The target, an EthD domain-containing protein from Sordariomycetes (possibly one domain of it): MTYSVLIFTYRKPGTTPEQFRAHYESSHVPLIKEIVGKHFPLSHTRRYIHRTVGKAEGTERNAKSPASVLMGTQADFEYDALAELTFPDVGAFQTFFSIAQQPKNAARIAADEEKFLDRSKTSAVIVGETLVATK

The starting nanobody: EVQVVESGGGLVQPGGSLRLSCAASGFTDSLRNYPMGWYRQAPGNQHERVAIILNAGFTDYPDSVKGRFTISRDNAKNTGYLQMNSLKSEDTAVYYCAASHGLFGEPDYWGQGTQVTVSS

In silico complex, binder last:
Amino acid sequence: MTYSVLIFTYRKPGTTPEQFRAHYESSHVPLIKEIVGKHFPLSHTRRYIHRTVGKAEGTERNAKSPASVLMGTQADFEYDALAELTFPDVGAFQTFFSIAQQPKNAARIAADEEKFLDRSKTSAVIVGETLVATK
Amino acid sequence: EVQVVESGGGLVQPGGSLRLSCAASGFTDSLRNYPMGWYRQAPGNQHERVAIILNAGFTDYPDSVKGRFTISRDNAKNTGYLQMNSLKSEDTAVYYCAASHGLFGEPDYWGQGTQVTVSS
């Protein structure tokens, strides 16, 4: 069975959603791939919250970049992206994690994160099951 | 702000054992919310991570200590531990407890270190 984790990320204060997305796509993901090589996950999916230019109430972080909320509040969607990393098994994730946590690699990753993330807000969780219903 | 303080270092013979403790304080959050690790540094060398533990109990160790060192924590006491068995002279170093906001990358909070000396 595959092993997946979700990572919720918030753009660095003072940056725009576009700057956040551009850095994540053009710099951060390539850096991770360079560092971990063949141990890169089967997939690394980023889903960016759709934001518009405008005024929003109920959020300080996103007062000028409201989420396009269908139901709920601006406060419910303060993160800018949800990433899902999928591995063949837990052992593959453990190898990926171990490589990323080596001191030199960890330093490179942290330095890149400081350019586009609010690292104090980053969170991650293990996915229990992934079940798909299709037509 | 989170502060971490190590204790339990000392002088020990090769083959011996030692248990280090890491007391966390100053929390607006529980220690359990932070990835926590142990690092060591011998003179003239860079820091080496020797253990890490995540909220879900996931642990990782480099080959140099795997099977000999065990990280654990007691979230009720906001305390982490490093059990070091079968110590060798090359384990001699200053040992640091560290905690991080990120899943990856360098720790954000470091202790002042505790000396471990393995010598006959």

The site was mostly helical, running from target Val90 to Ser120, with a few strand residues alongside. The binder's CDR2 lay against target Phe93, Gln94, Phe97 and Ser98, and its framework Arg49 reached target Gln101. CDR3 extended from the hydrophobic patch at target Phe96, Phe97 and Ala100 across to Arg119 and Ser120. Numbering is sequential along each chain and follows no antibody scheme. Every structure and binding effect here was computed, and none was measured. Each trial started from the best design so far, called the parent.

The first trial combined L54F in CDR2 with G105Q in CDR3, and the modelled interaction got much weaker. Binder Leu54 had rested on target Phe97, while Gly105 had grazed target Gln101, Ala106 and Ala110. The variant could not be placed reliably on the target. Both mutations added bulk, so crowding is plausible, but neither can be blamed individually.

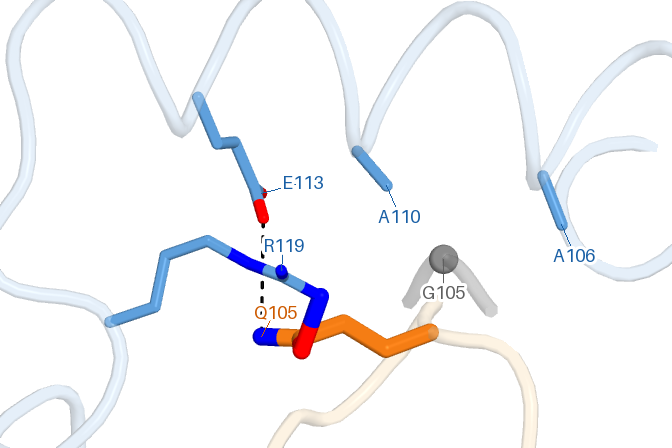
G105Q with target Ala106, Ala110, Glu113 and Arg119, showing the old residue in gray, the new side chain in orange and target residues in blue. Here and below, any dashes link polar atoms that lie close in one sampled model; a bond that most other predictions lack is treated as absent in the text.

D108H in CDR3 was predicted to weaken binding. Binder Asp108 had formed a salt bridge with target Arg119, and with histidine no dependable binding mode emerged. A mostly neutral ring probably could not replace that charge pairing.

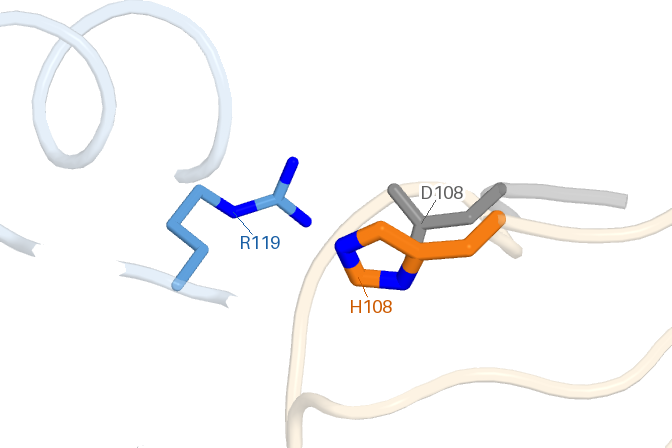
D108H with target Arg119.

With L54R, the modelled interaction got stronger, and this variant became the parent. Binder Arg54 still lay against target Phe97 and added a hydrogen bond to Gln101, as suits a side chain with a hydrocarbon stem and a polar tip. The pose also shifted. Binder Asp60 switched its hydrogen bond from target Ser98 to Gln101, and binder Leu103 reached target Ala124 while losing its backbone bond to Gln101. The gain may therefore have come partly from the rearrangement.

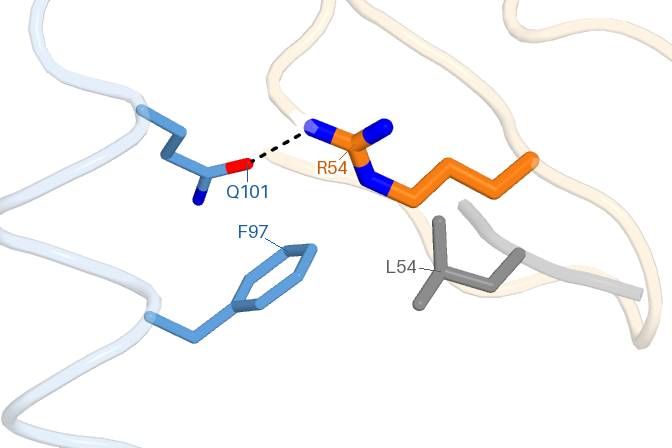
L54R with target Phe97 and Gln101.

E106G in CDR3 weakened predicted binding sharply. Binder Glu106 had lain along target Ala106, Ala107 and Ala110, and without it the binder's placement became uncertain. Small alanines leave room for a long side chain to cover a helix. Glycine removed that cover and may also have loosened the loop.

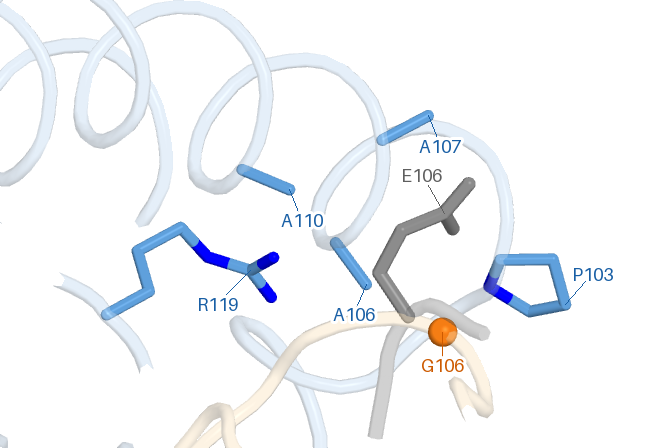
E106G with target Pro103, Ala106, Ala107, Ala110 and Arg119.

The CDR3 pair G102D and L103N made the modelled interaction much weaker. Binder Gly102 had brushed target Arg119, and Leu103 had sat against target Phe97 and Ala124. No trustworthy complex was obtained. A polar amide in a greasy spot could be responsible, as could the loss of glycine's backbone freedom, and the trial did not separate them.

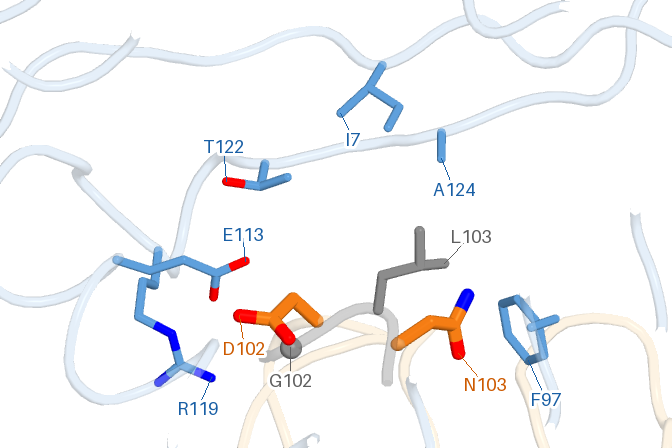
L103N and G102D laid onto the parent's pose, with target Ile7, Phe97, Glu113, Arg119, Thr122 and Ala124.

F104M, also in CDR3, was predicted to weaken binding greatly. Binder Phe104 had nestled among target Phe96, Phe97, Ala100, Gln101 and Ile109, whereas the methionine variant found no convincing position. Methionine is hydrophobic too, which suggests that this patch depended on the ring's broad, rigid shape.

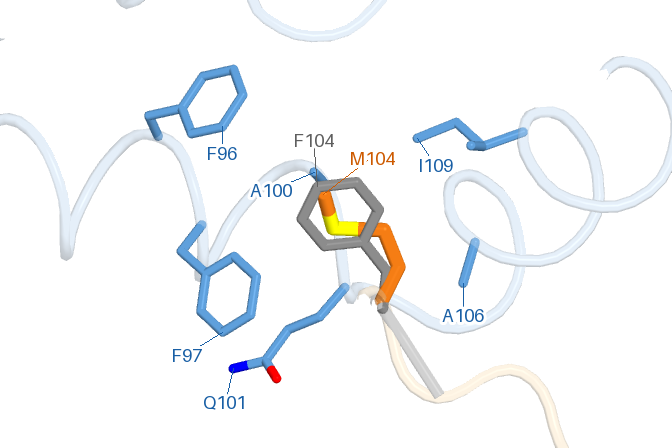
F104M with target Phe96, Phe97, Ala100, Gln101 and Ile109.

N33R in CDR1 strengthened the modelled interaction and was carried forward alongside Arg54. Binder Asn33 had made no consistent contact. Arginine reached the backbone of target Ser120, Lys121 and Thr122 with hydrogen bonds and leaned on Lys121. Its length and its ability to donate to backbone carbonyls probably let it extend the edge of the interface.

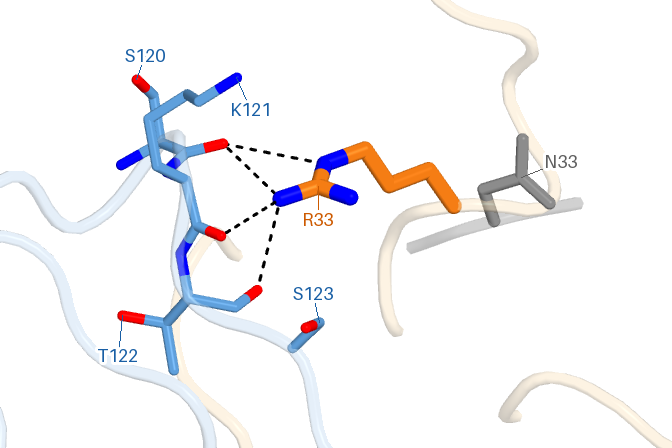
N33R with target Ser120, Lys121, Thr122 and Ser123.

E106G was tried again on this parent, and predicted binding got much weaker. This time the complex could be interpreted: binder Gly106 only skimmed target Ala106 and Ala110 and no longer met Ala107. Binder Phe104 also lost target Gln101, and a new contact between binder Leu103 and target Ile7 did not compensate. This supported a packing role for the glutamate, despite its charge.

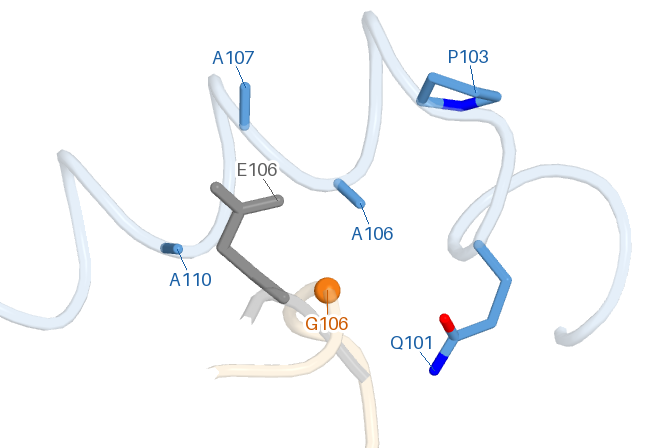
E106G with target Gln101, Pro103, Ala106, Ala107 and Ala110.

Y34L in CDR1 came together with the reversion R54L, and the modelled interaction got much stronger. Both passed into the new parent. Neither tyrosine nor leucine at binder position 34 touched the target consistently, and Leu54 kept target Phe97 while giving up the hydrogen bond to Gln101. Elsewhere, binder Arg49 gained a hydrogen bond and packing with target Gln101, and binder Ile52 met Phe97 as Leu103 left it. Binder Arg33 lost its bond to the target Lys121 backbone. Contacts at the mutated positions do not explain the gain, although position 34 may have influenced how the loops sat.

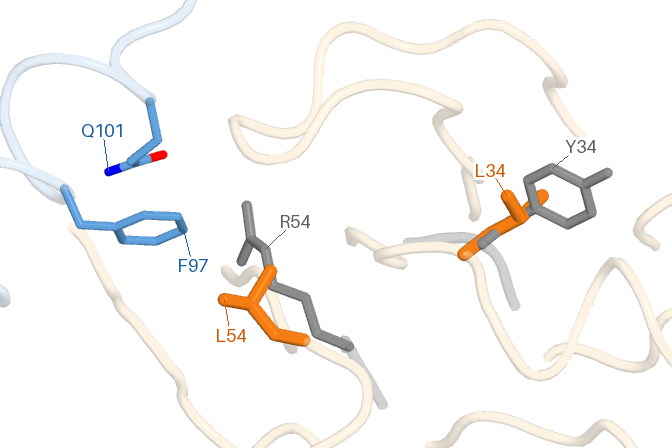
R54L and Y34L with target Phe97 and Gln101.

Combining G102D with D108E was predicted to weaken binding severely. Binder Asp102 formed a salt bridge with target Arg119, and Glu108 preserved the existing one. However, Asp102 also sat near the like charge of target Glu113, and binder Arg49 and Asp60 lost their hydrogen bonds to target Gln101. Repulsion or altered geometry may have outweighed the added ion pair, though neither mutation was tested alone.

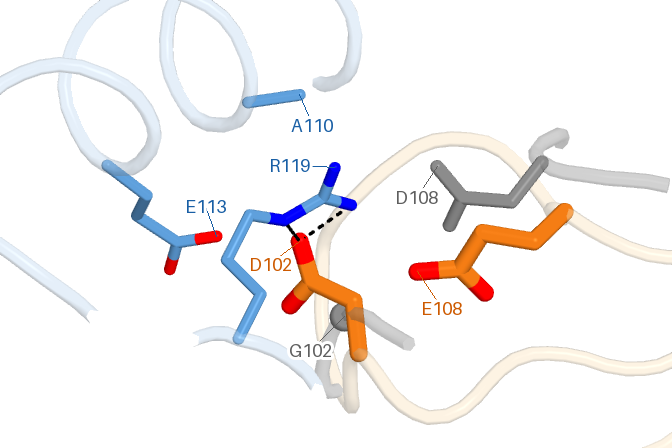
G102D and D108E with target Ala110, Glu113 and Arg119.

D60N in CDR2 left the modelled interaction far weaker. Binder Asp60 had hydrogen bonded to target Ser98 and Gln101. Asparagine stayed against target Phe97 but bonded to Gln94 instead, and binder Arg49 lost its hold on the Gln101 backbone. Since aspartate and asparagine are nearly the same size, the carboxylate's charge or its pattern of acceptors probably mattered.

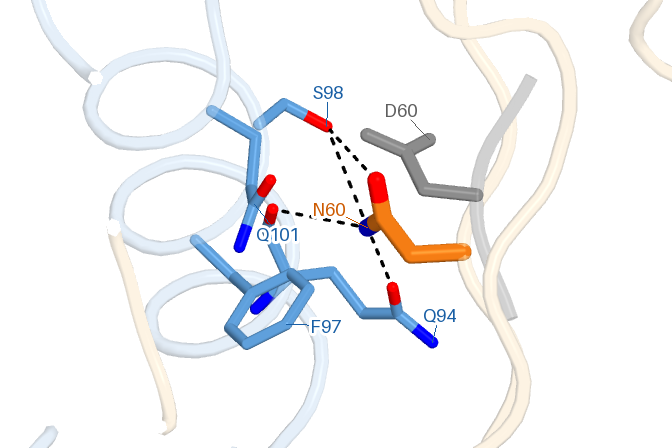
D60N with target Gln94, Phe97, Ser98 and Gln101.

At the same position, D60E weakened predicted binding by a large margin. Binder Glu60 kept the charge but made only glancing contact with target Gln94, Phe97 and Ser98, and the hydrogen bonds disappeared. As with asparagine, binder Phe104 lost target Gln101 and binder Glu106 lost target Ala110. Together these trials suggested that the position needed both aspartate's chemistry and its short reach.

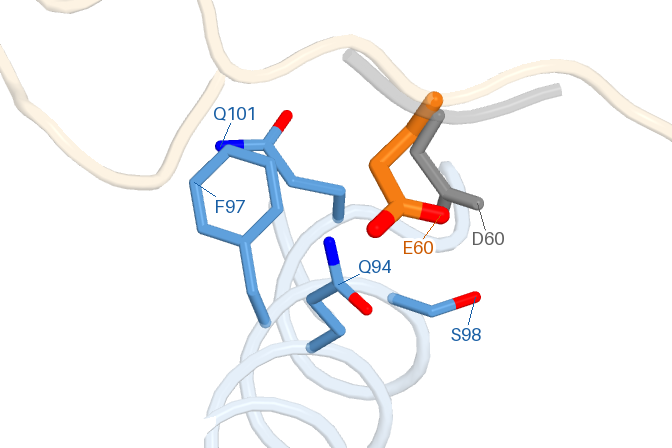
D60E with target Gln94, Phe97, Ser98 and Gln101.

When F104M was repeated on the current parent, the modelled interaction got much weaker. Binder Met104 still touched target Phe96, Phe97 and Ala100 but missed Gln101 and Ile109. Binder Arg49 and Asp60 also lost their hydrogen bonds to Gln101, which bonded to the binder's Leu103 backbone instead. Filling the patch less completely seems to have disturbed the polar network beside it.

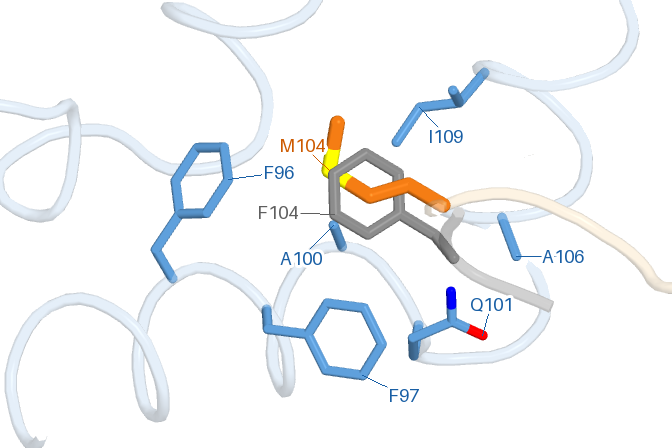
F104M with target Phe96, Phe97, Ala100, Gln101 and Ile109.

D108W was predicted to weaken binding greatly. Binder Asp108 had paired with target Arg119 while lying close to the negative Glu114. Tryptophan removed that possible repulsion but hardly reached Arg119. Binder His101 also lost target Ser120, and binder Glu106 lost target Ala106. As with histidine, losing the salt bridge was a likely cost, perhaps compounded here by bulk.

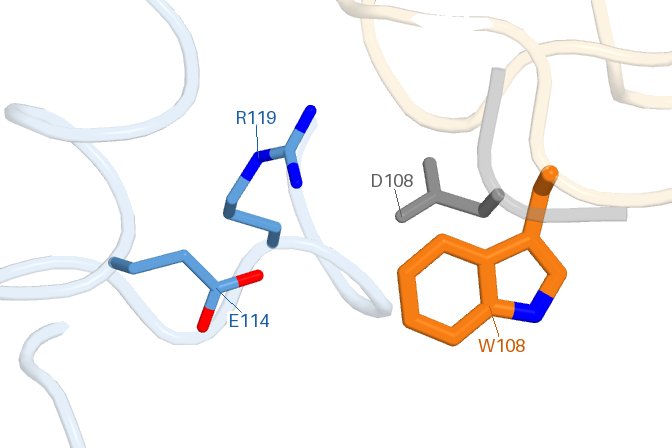
D108W with target Glu114 and Arg119.

The reversion R33N left predicted binding about the same, so the parent was kept. In this background neither arginine nor asparagine at binder position 33 held a steady contact. Packing of binder Arg49 against target Gln101 and of binder Phe58 against target Gln94 dropped out at little apparent cost. Arginine's earlier benefit seems to have depended on the parent it was made in.

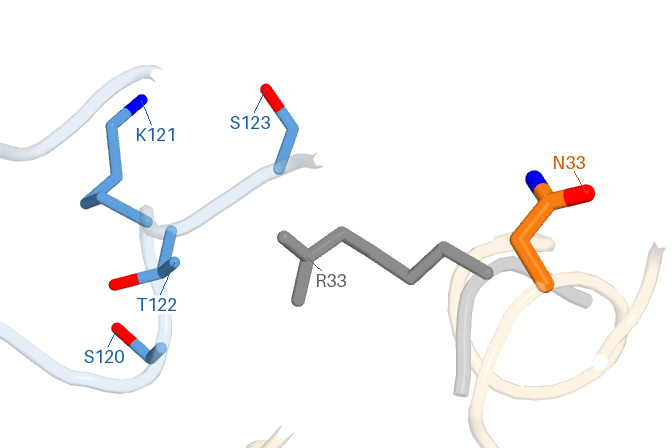
R33N with target Ser120, Lys121, Thr122 and Ser123.

The best design overall was: EVQVVESGGGLVQPGGSLRLSCAASGFTDSLRRLPMGWYRQAPGNQHERVAIILNAGFTDYPDSVKGRFTISRDNAKNTGYLQMNSLKSEDTAVYYCAASHGLFGEPDYWGQGTQVTVSS

It differed from the start by N33R and Y34L, with position 54 back at leucine. Its interface was modelled with confidence, and its predicted binding was much stronger than the start's. The R33N variant carried only Y34L and fared about as well, which points to Leu34 as the main source of the gain, presumably by an indirect route.

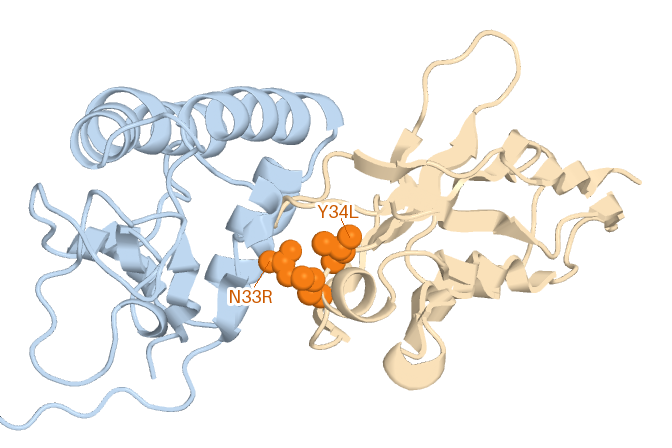
The whole final complex, with the target in pale blue, the binder in pale orange and the side chains that differ from the start as orange spheres.

For this target, the predictions favor an aromatic ring at binder position 104, with phenylalanine spanning target Phe96, Phe97, Ala100 and Ile109. They favor hydrophobic support from binder Ile52 and Leu54 on target Phe97, and from binder Phe58 on target Val90, Phe93 and Gln94. Around target Gln101, they favor hydrogen bonds from binder Arg49 and a short carboxylate at binder position 60, which also engages target Ser98. In CDR3, they favor Glu106 covering the target's alanines, Asp108 paired with target Arg119, and His101 against target Arg119 and Ser120. Leucine is preferred to tyrosine at binder position 34, while arginine at 33 or 54 helped in earlier parents but was not essential.

The binder changes to avoid are methionine at 104, glycine at 106, histidine or tryptophan at 108, and even the conservative asparagine or glutamate at 60. L54F, G105Q, G102D, L103N and D108E deserve caution, but each was predicted to weaken binding only as part of a pair, so their individual effects remain unknown.